Biochemist: The target is an acyl carrier protein from Acidobacteriota, and the binder is a nanobody.

Target: MSESVSPEVLTRVLRTLAETQKLPFEQVTPEATFEQLNIDSLDGINILFALENEFDINIPDESARLVRNVRQLAEGVQKLINEKPAPAA

Starting nanobody: QVQLVESGGGLVQAGGSLRLSCAASGNISAYLSYGWYRQTPGSQRELVATIFIDRNTGAGNTNYVDSVKGRFTISGDNAKNTVYLQMSSLKPEDTAVYYCNLLDFDAEVDEYYPYWGQGTQVTVSS

Modelled complex:
């Protein structure tokens, strides 16, 4: 089940990925798979750290292992943002 | 189908200011992520600042890299489909070609379209 991702979150994920991996935007599309982008396990760890820092979230390893493409990654980030505890107002 | 045109570059002494503009023309969507990037010869383009614009609400959320925080300000003018980069307290290391980038999200077809401008040279003399 995919979480609907806002355009803002998706674009921030796309930009973070492109920066972390030094990839041109023409290659980093929402439908691009990590295999197509030559993202290995170590690259994946670096990307997760960058996203945790960008969005101030914690990304569990088990959630990250299920992700295959950029859109799924962004959907996962959106879900974690939505699940953050509301601060005391 | 979208064209970005940068302007406002030039030569300025250290400590000076410049304002870059990026005008978008063509059929742009309601959700727009603009980024200013810069590039020196022999290096990859690097991100400087972004603004996310929701044209339905008028919201514009900004982000900056650490090296320009407090010195550069990105802003938008929705009526003109234009974003600006106000650069202050310029340093020689800010010398680069500055490029405007747009990630245009078309929610009707759930697709993103990237666009780049031609670049504008900024030269900061010491």
């Amino acid at each position: 089940m995919s979480e609907s991702v806002s355009p803002e979150v998706l674009t921030r994920v796309l930009r973070t990925l492109a920066e972390t991996q030094k990839l041109p935007f023409e290659q980093v599309t929402p439908e691009a798979t990590f295999e197509q982008l030559n993202i290995d396990s170590l690259d994946g760890i670096n990307i997760l750290f960058a996203l945790e820092n960008e969005f101030d979230i914690n990304i569990p390893d088990e959630s990250a292992r299920l992700v295959r493409n950029v859109r799924q990654l962004a959907e996962g980030v959106q879900k974690l943002i939505n699940e953050k505890p509301a601060p005391a107002a | 189908q979208v064209q970005l045109v940068e302007s406002g570059g030039g030569l300025v002494q250290a400590g000076g200011s410049l304002r870059l503009s990026c005008a978008a023309s063509g059929n742009i969507s309601a959700y727009l992520s603009y980024g200013w990037y810069r590039q020196t010869p022999g290096s990859q383009r690097e991100l400087v600042a972004t603004i996310f614009i929701d044209r339905n609400t008028g919201a514009g959320n900004t982000n900056y890299v650490d090296s320009v925080k407090g010195r550069f300000t990105i802003s938008g003018d929705n009526a003109k489909n234009t974003v600006y980069l106000q650069m202050s307290s310029l340093k020689p290391e800010d010398t680069a070609v500055y490029y405007c980038n747009l990630l245009d999200f078309d929610a009707e077809v759930d697709e993103y379209y990237p666009y780049w401008g031609q670049g504008t040279q900024v030269t900061v003399s010491s």

Where do they meet?

Structural biologist: On a mostly helical surface, where the target's P7, L10, L14 and F25 offer nonpolar contact beside charged E8, R15, E19 and R71. All structures and binding effects here are computed, not measured. Numbering is sequential along each chain, without an antibody scheme.

Biochemist: Each trial alters the template, the best binder so far. After E to K at position 111 and Y to M at 112, in CDR3, does it attach better?

Structural biologist: Yes, it is predicted to, and this becomes the template. Methionine keeps the target's L14 but gives up tyrosine's contacts with P7, L10, T11 and P30, while position 111 makes no steady contact either way. Elsewhere, the binder's Y37 gains a hydrogen bond to the target's E19. Neither substitution can be credited alone.

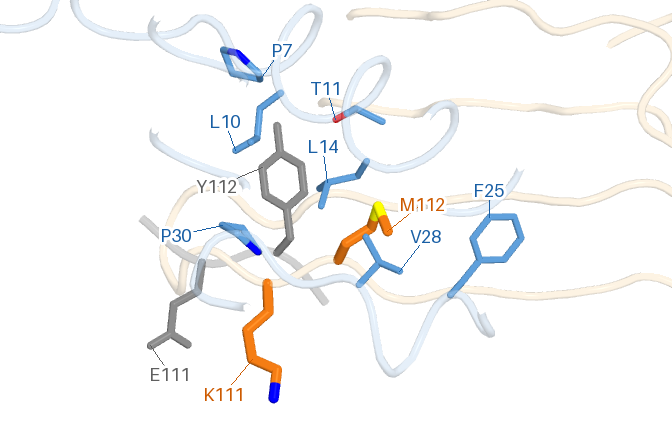
Y to M at 112 and E to K at 111, with old side chains gray, new ones orange, and target residues including L14 and P30 blue. Each close-up shows one of several predicted models, with close polar atoms joined by dashes; the text counts only contacts that most of the models share.

Biochemist: Summarise the consequence of Y to S at position 34, F to L at 52 and F to I at 105.

Structural biologist: Greatly reduced predicted binding, with no reliable placement. The binder's F52 covered the target's P7, E8 and T11, F105 met P7 and L10, and Y34 grazed R15. Removing these rings may leave too little contact surface.

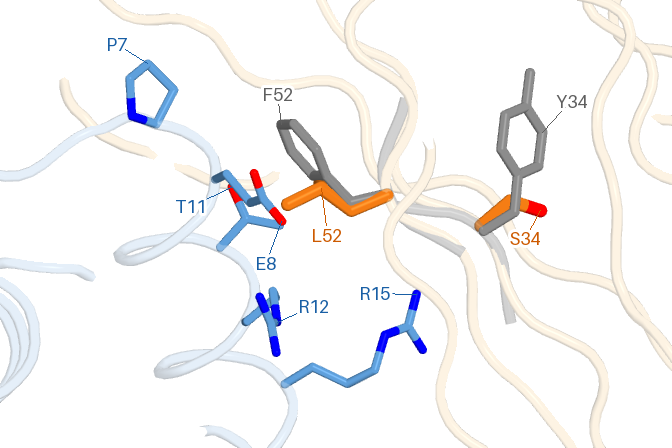
F to L at 52 and Y to S at 34, overlaid on the template's pose, near target P7, E8 and R15.

Biochemist: With S to T at position 33 and Y to F at 34, in CDR1, does it hold differently?

Structural biologist: Yes, it loses some hold in the model. Serine hydrogen-bonded to the target's R15, whereas threonine only brushes it and F34 makes no steady contact. The binder's Y37 and N101 also lose their bonds to R15, suggesting a disturbed polar network.

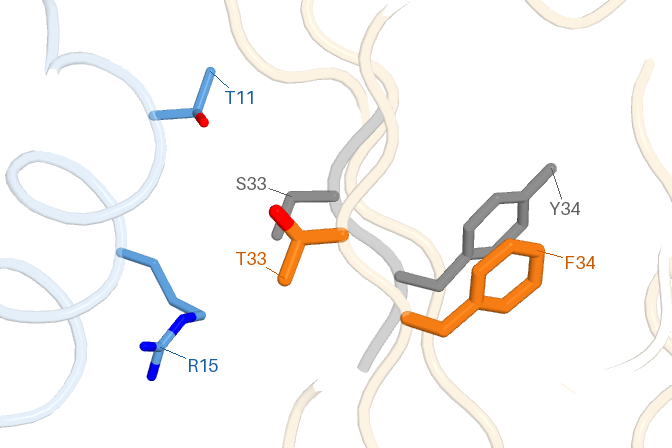
S to T at 33 and Y to F at 34, beside target T11 and R15.

Biochemist: Does binding get worse or better with L to F at position 103?

Structural biologist: Worse, the prediction says. The ring keeps leucine's contacts with the target's R15 and F25 and adds L14, while the binder's N61 leaves the target's R12. Despite the extra reach, leucine's shape probably fits better.

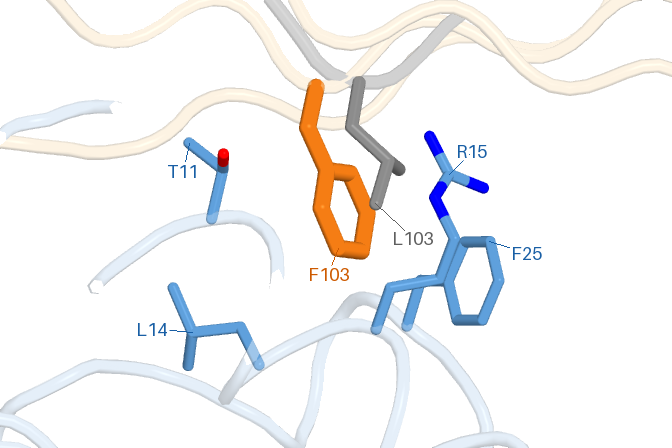
L to F at 103, among target L14, R15 and F25.

Biochemist: Characterise Y to V at position 31, F to N at 52 and L to W at 103.

Structural biologist: Very unfavourable for computed binding, leaving no trustworthy pose. The binder's Y31 and F52 both lay against the target's P7, and aromatic rings suit proline. Their loss could be responsible, as could tryptophan's bulk beside the target's R15 and F25.

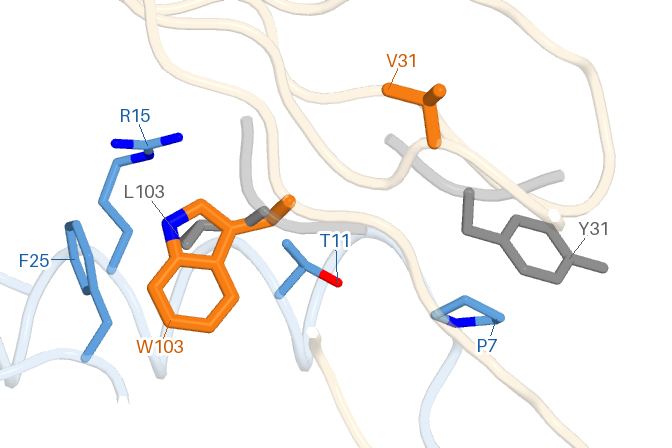
L to W at 103 and Y to V at 31, overlaid on the template's pose, near target P7, R15 and F25.

Biochemist: After N to W at position 101 and M to N at 112, does it attach better?

Structural biologist: No, far less well by prediction, and its placement is uncertain. Tryptophan cannot accept the hydrogen bond that the binder's N101 took from the target's R15, and asparagine is a polar substitute for methionine against the target's L14. Either could matter.

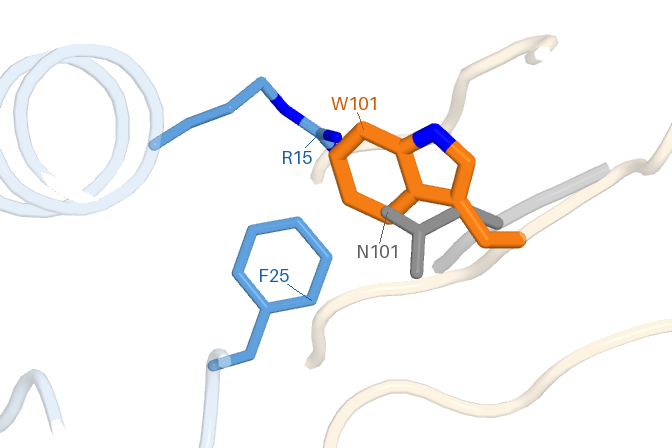
N to W at 101, overlaid on the template's pose, beside target R15 and F25.

Biochemist: Summarise the consequence of D to E at position 110.

Structural biologist: Enhanced predicted binding, so it enters the template. Both acids form a salt bridge with the target's R71 and sit near its like-charged E31. The binder's M112 gains the target's F25 as N101 loses it. Extra length may ease the bridge's geometry, but the contacts don't settle this.

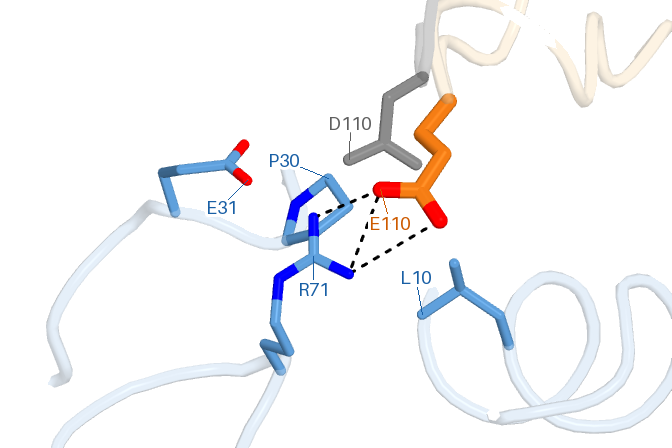
D to E at 110, near target E31 and R71.

Biochemist: With F to R at position 52 and L to A at 103, does it hold differently?

Structural biologist: Yes, modelled hold collapses, and no dependable pose emerges. Arginine puts charge where a ring met the target's E8 and T11, and alanine probably leaves a gap beside its R15 and F25.

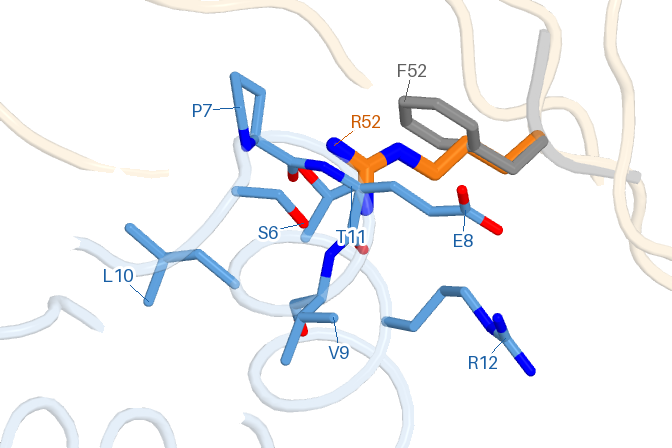
F to R at 52, overlaid on the template's pose, near target E8, T11 and R12.

Biochemist: Worse or better with I to L at position 28, S to D at 33 and P to V at 114?

Structural biologist: Worse, as computed. Aspartate makes a salt bridge with the target's R15, where serine hydrogen-bonded, and position 28 has no steady contact. Valine keeps the target's F25 but loses proline's contact with E26. That loss, or lost loop rigidity, might outweigh the bridge.

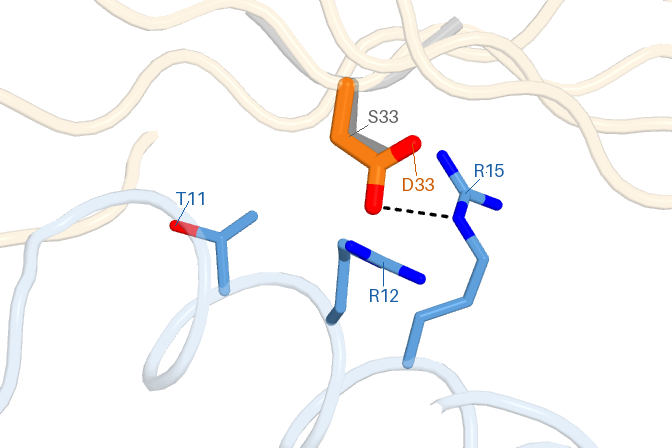
S to D at 33, beside target T11, R12 and R15.

Biochemist: Characterise F to L at position 52, F to Y at 105 and E to A at 110.

Structural biologist: Strongly unfavourable for predicted binding. On the target, leucine trades T11 for R12, tyrosine loses L14, and alanine keeps just a backbone hydrogen bond to R71. Nonpolar contact and a salt bridge disappear together, so the blame cannot be divided.

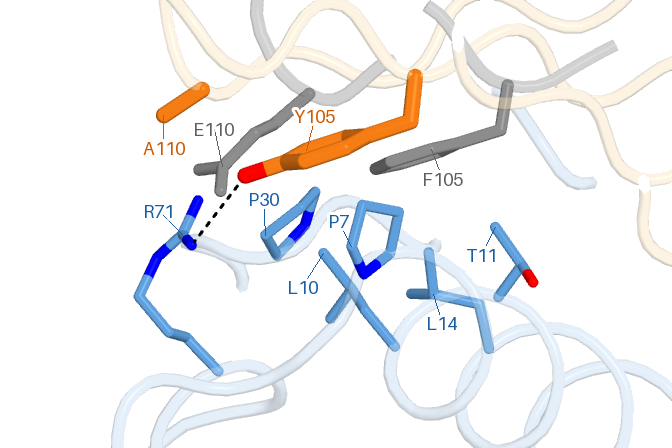
F to Y at 105 and E to A at 110, near target L10, L14 and R71.

Biochemist: After F to L at position 52 and L to N at 103, does it attach better?

Structural biologist: No, predicted attachment is much poorer, without a credible pose. Leucine offers the target's E8 and T11 less surface than the ring did, and polar asparagine seems ill suited to its F25.

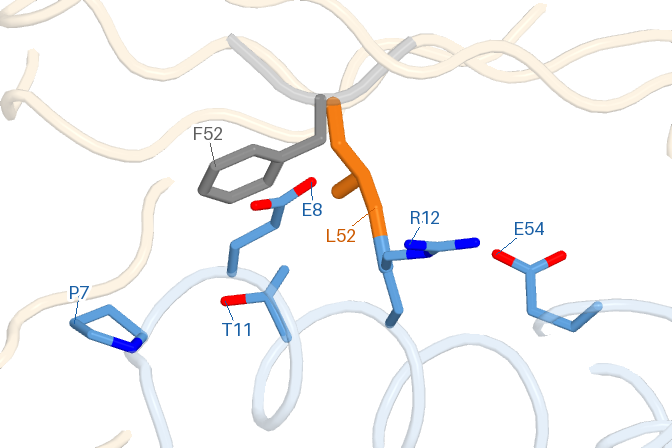
F to L at 52, near target E8, T11 and R12.

Biochemist: Summarise the consequence of Y to A at position 31 and L to Y at 103.

Structural biologist: Sharply reduced computed binding, with no settled arrangement. Alanine removes a ring from the target's P7, while tyrosine may crowd the space leucine filled beside its R15 and F25.

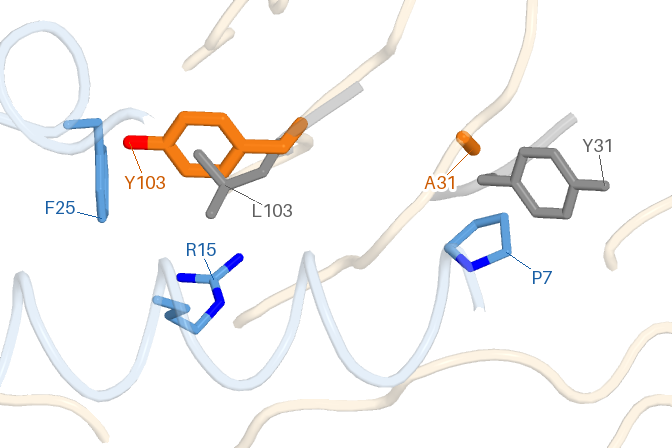
L to Y at 103 and Y to A at 31, overlaid on the template's pose, near target P7, R15 and F25.

Biochemist: With F to K at position 52 and F to M at 105, does it hold differently?

Structural biologist: Yes, it loses much of its predicted hold and cannot be placed reliably. Flexible chains replace rings that covered the target's E8 and T11, and its P7, L10 and L14. Lysine could in principle pair with E8, but nothing here shows it does.

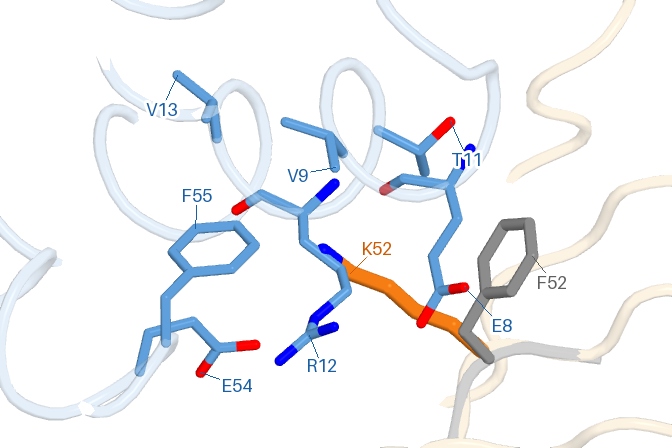
F to K at 52, overlaid on the template's pose, near target E8, T11 and R12.

Biochemist: Worse or better with F to Y at position 105 and V to I at 109?

Structural biologist: Worse, in the model. Tyrosine exchanges the target's L14 for T11, and the binder's F52 loses T11. Position 109 makes no steady contact, so I suspect the hydroxyl is unwelcome on this nonpolar patch.

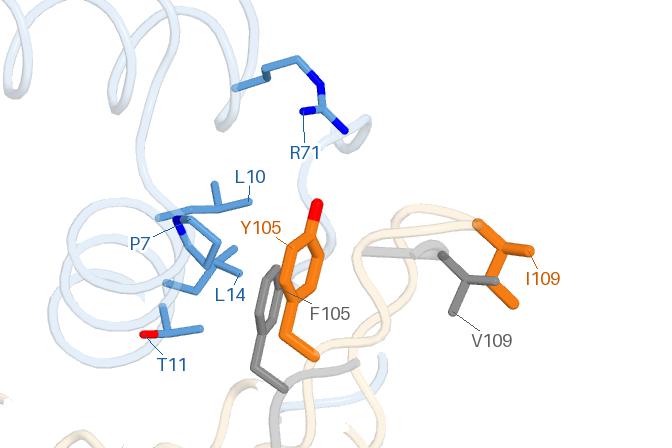
F to Y at 105 and V to I at 109, near target L10, T11 and L14.

Biochemist: Characterise S to D at position 33, V to G at 109 and M to Y at 112.

Structural biologist: Highly unfavourable for expected binding. Aspartate bridges to the target's R15 and hydrogen-bonds to T11, while tyrosine keeps L14 but swaps F25 for P30. Glycine makes no steady contact, yet may loosen CDR3.

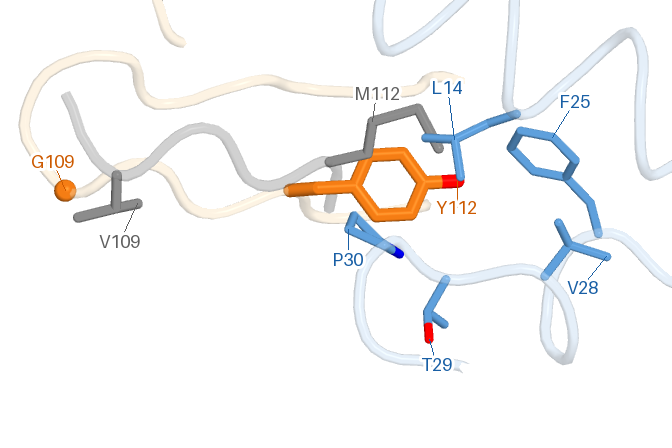
M to Y at 112 and V to G at 109, with the old binder overlaid on the new pose, near target L14, F25 and P30.

Biochemist: After S to F at position 33, does it attach better?

Structural biologist: No, far less well in the prediction, which finds no convincing pose. This substitution alone removes the hydroxyl that bonded to the target's R15, and the ring is probably too large there.

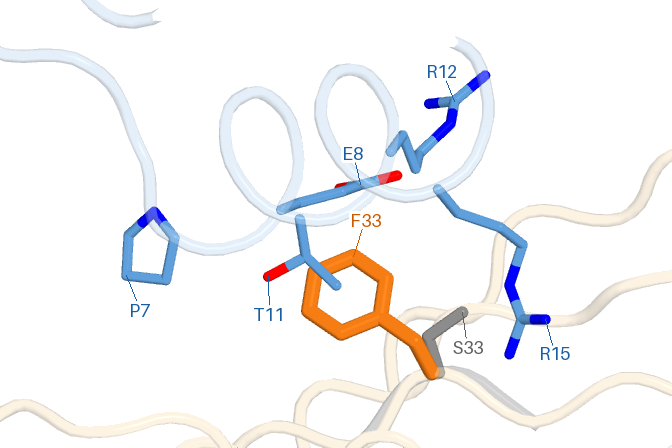
S to F at 33, overlaid on the template's pose, beside target T11 and R15.

Biochemist: Summarise the consequence of I to L at position 28, S to D at 33 and F to M at 105.

Structural biologist: Enhanced modelled binding, and all three enter the template. Aspartate bridges to the target's R15, while L28 has no steady contact. Methionine lies against the target's L10 and T11, leaving P7 and L14, and the binder's A107 now reaches P7. The substitutions at 28 and 33 fared worse alongside V114, so their partners evidently matter.

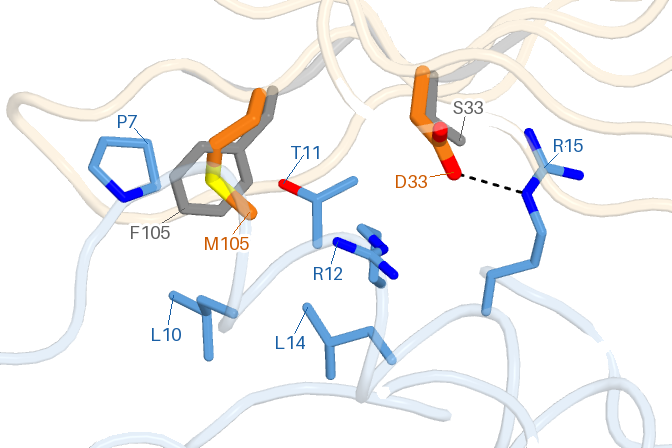
F to M at 105 and S to D at 33, near target L10, T11 and R15.

Biochemist: With D to P at position 33 and L to F at 103, does it hold differently?

Structural biologist: Yes, predicted hold falls steeply and the pose shifts. Proline retains a backbone hydrogen bond to the target's R15 but loses the salt bridge. Phenylalanine, already unfavourable alone, still meets R15 and F25. The binder's M105 and A107 lose the target's L10 and P7 respectively.

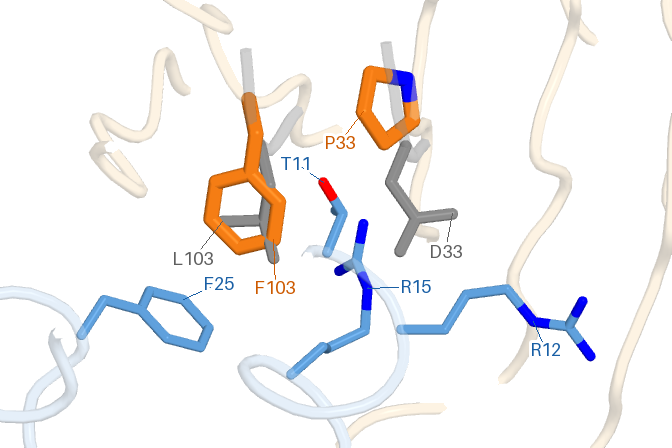
L to F at 103 and D to P at 33, beside target R15 and F25.

Biochemist: Worse or better with E to D at position 110?

Structural biologist: Neither, by prediction, so the template stays. Both acids touch the target's L10 and bridge to R71, although aspartate is no longer close to E31. Glutamate's earlier advantage apparently depends on context.

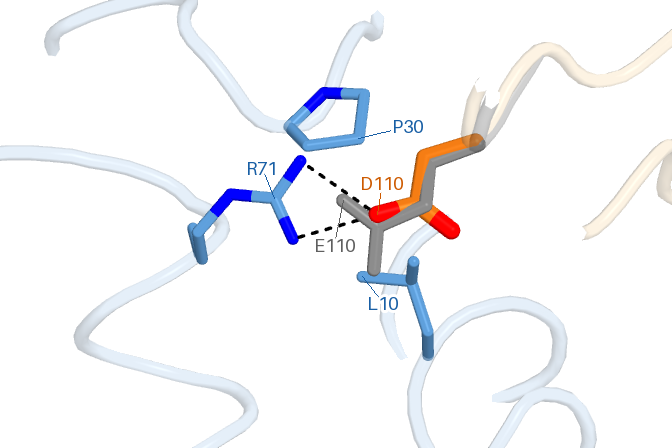
E to D at 110, near target L10 and R71.

Biochemist: Which design comes out best, and what does this target want?

Structural biologist: The one carrying L28, D33, M105, E110, K111 and M112. It is predicted to bind far better than the start, with a confidently modelled interface.

Final nanobody: QVQLVESGGGLVQAGGSLRLSCAASGNLSAYLDYGWYRQTPGSQRELVATIFIDRNTGAGNTNYVDSVKGRFTISGDNAKNTVYLQMSSLKPEDTAVYYCNLLDMDAEVEKMYPYWGQGTQVTVSS

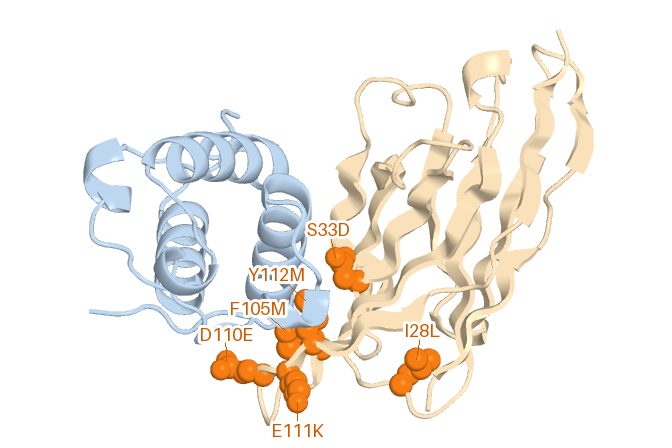
The final complex, with the target pale blue, the binder pale orange and side chains that differ from the start as orange spheres.

Structural biologist: The predictions favour polar partners around the target's R15, namely the binder's D33, Y37 and N101, and an acid at 110 facing the target's R71. They favour nonpolar side chains alongside: leucine at 103 against the target's R15 and F25, methionine at 105 against L10 and T11, and methionine at 112 against L14 and F25, though neither methionine is tested alone. The binder's P114 and W116 also cover that F25.

They favour keeping the binder's Y31 and F52 over the target's P7, since every trial replacing either fares far worse, albeit always with other substitutions. The clearest things to avoid are aromatic rings at binder positions 33 and 103, and tyrosine at 105 is also suspect.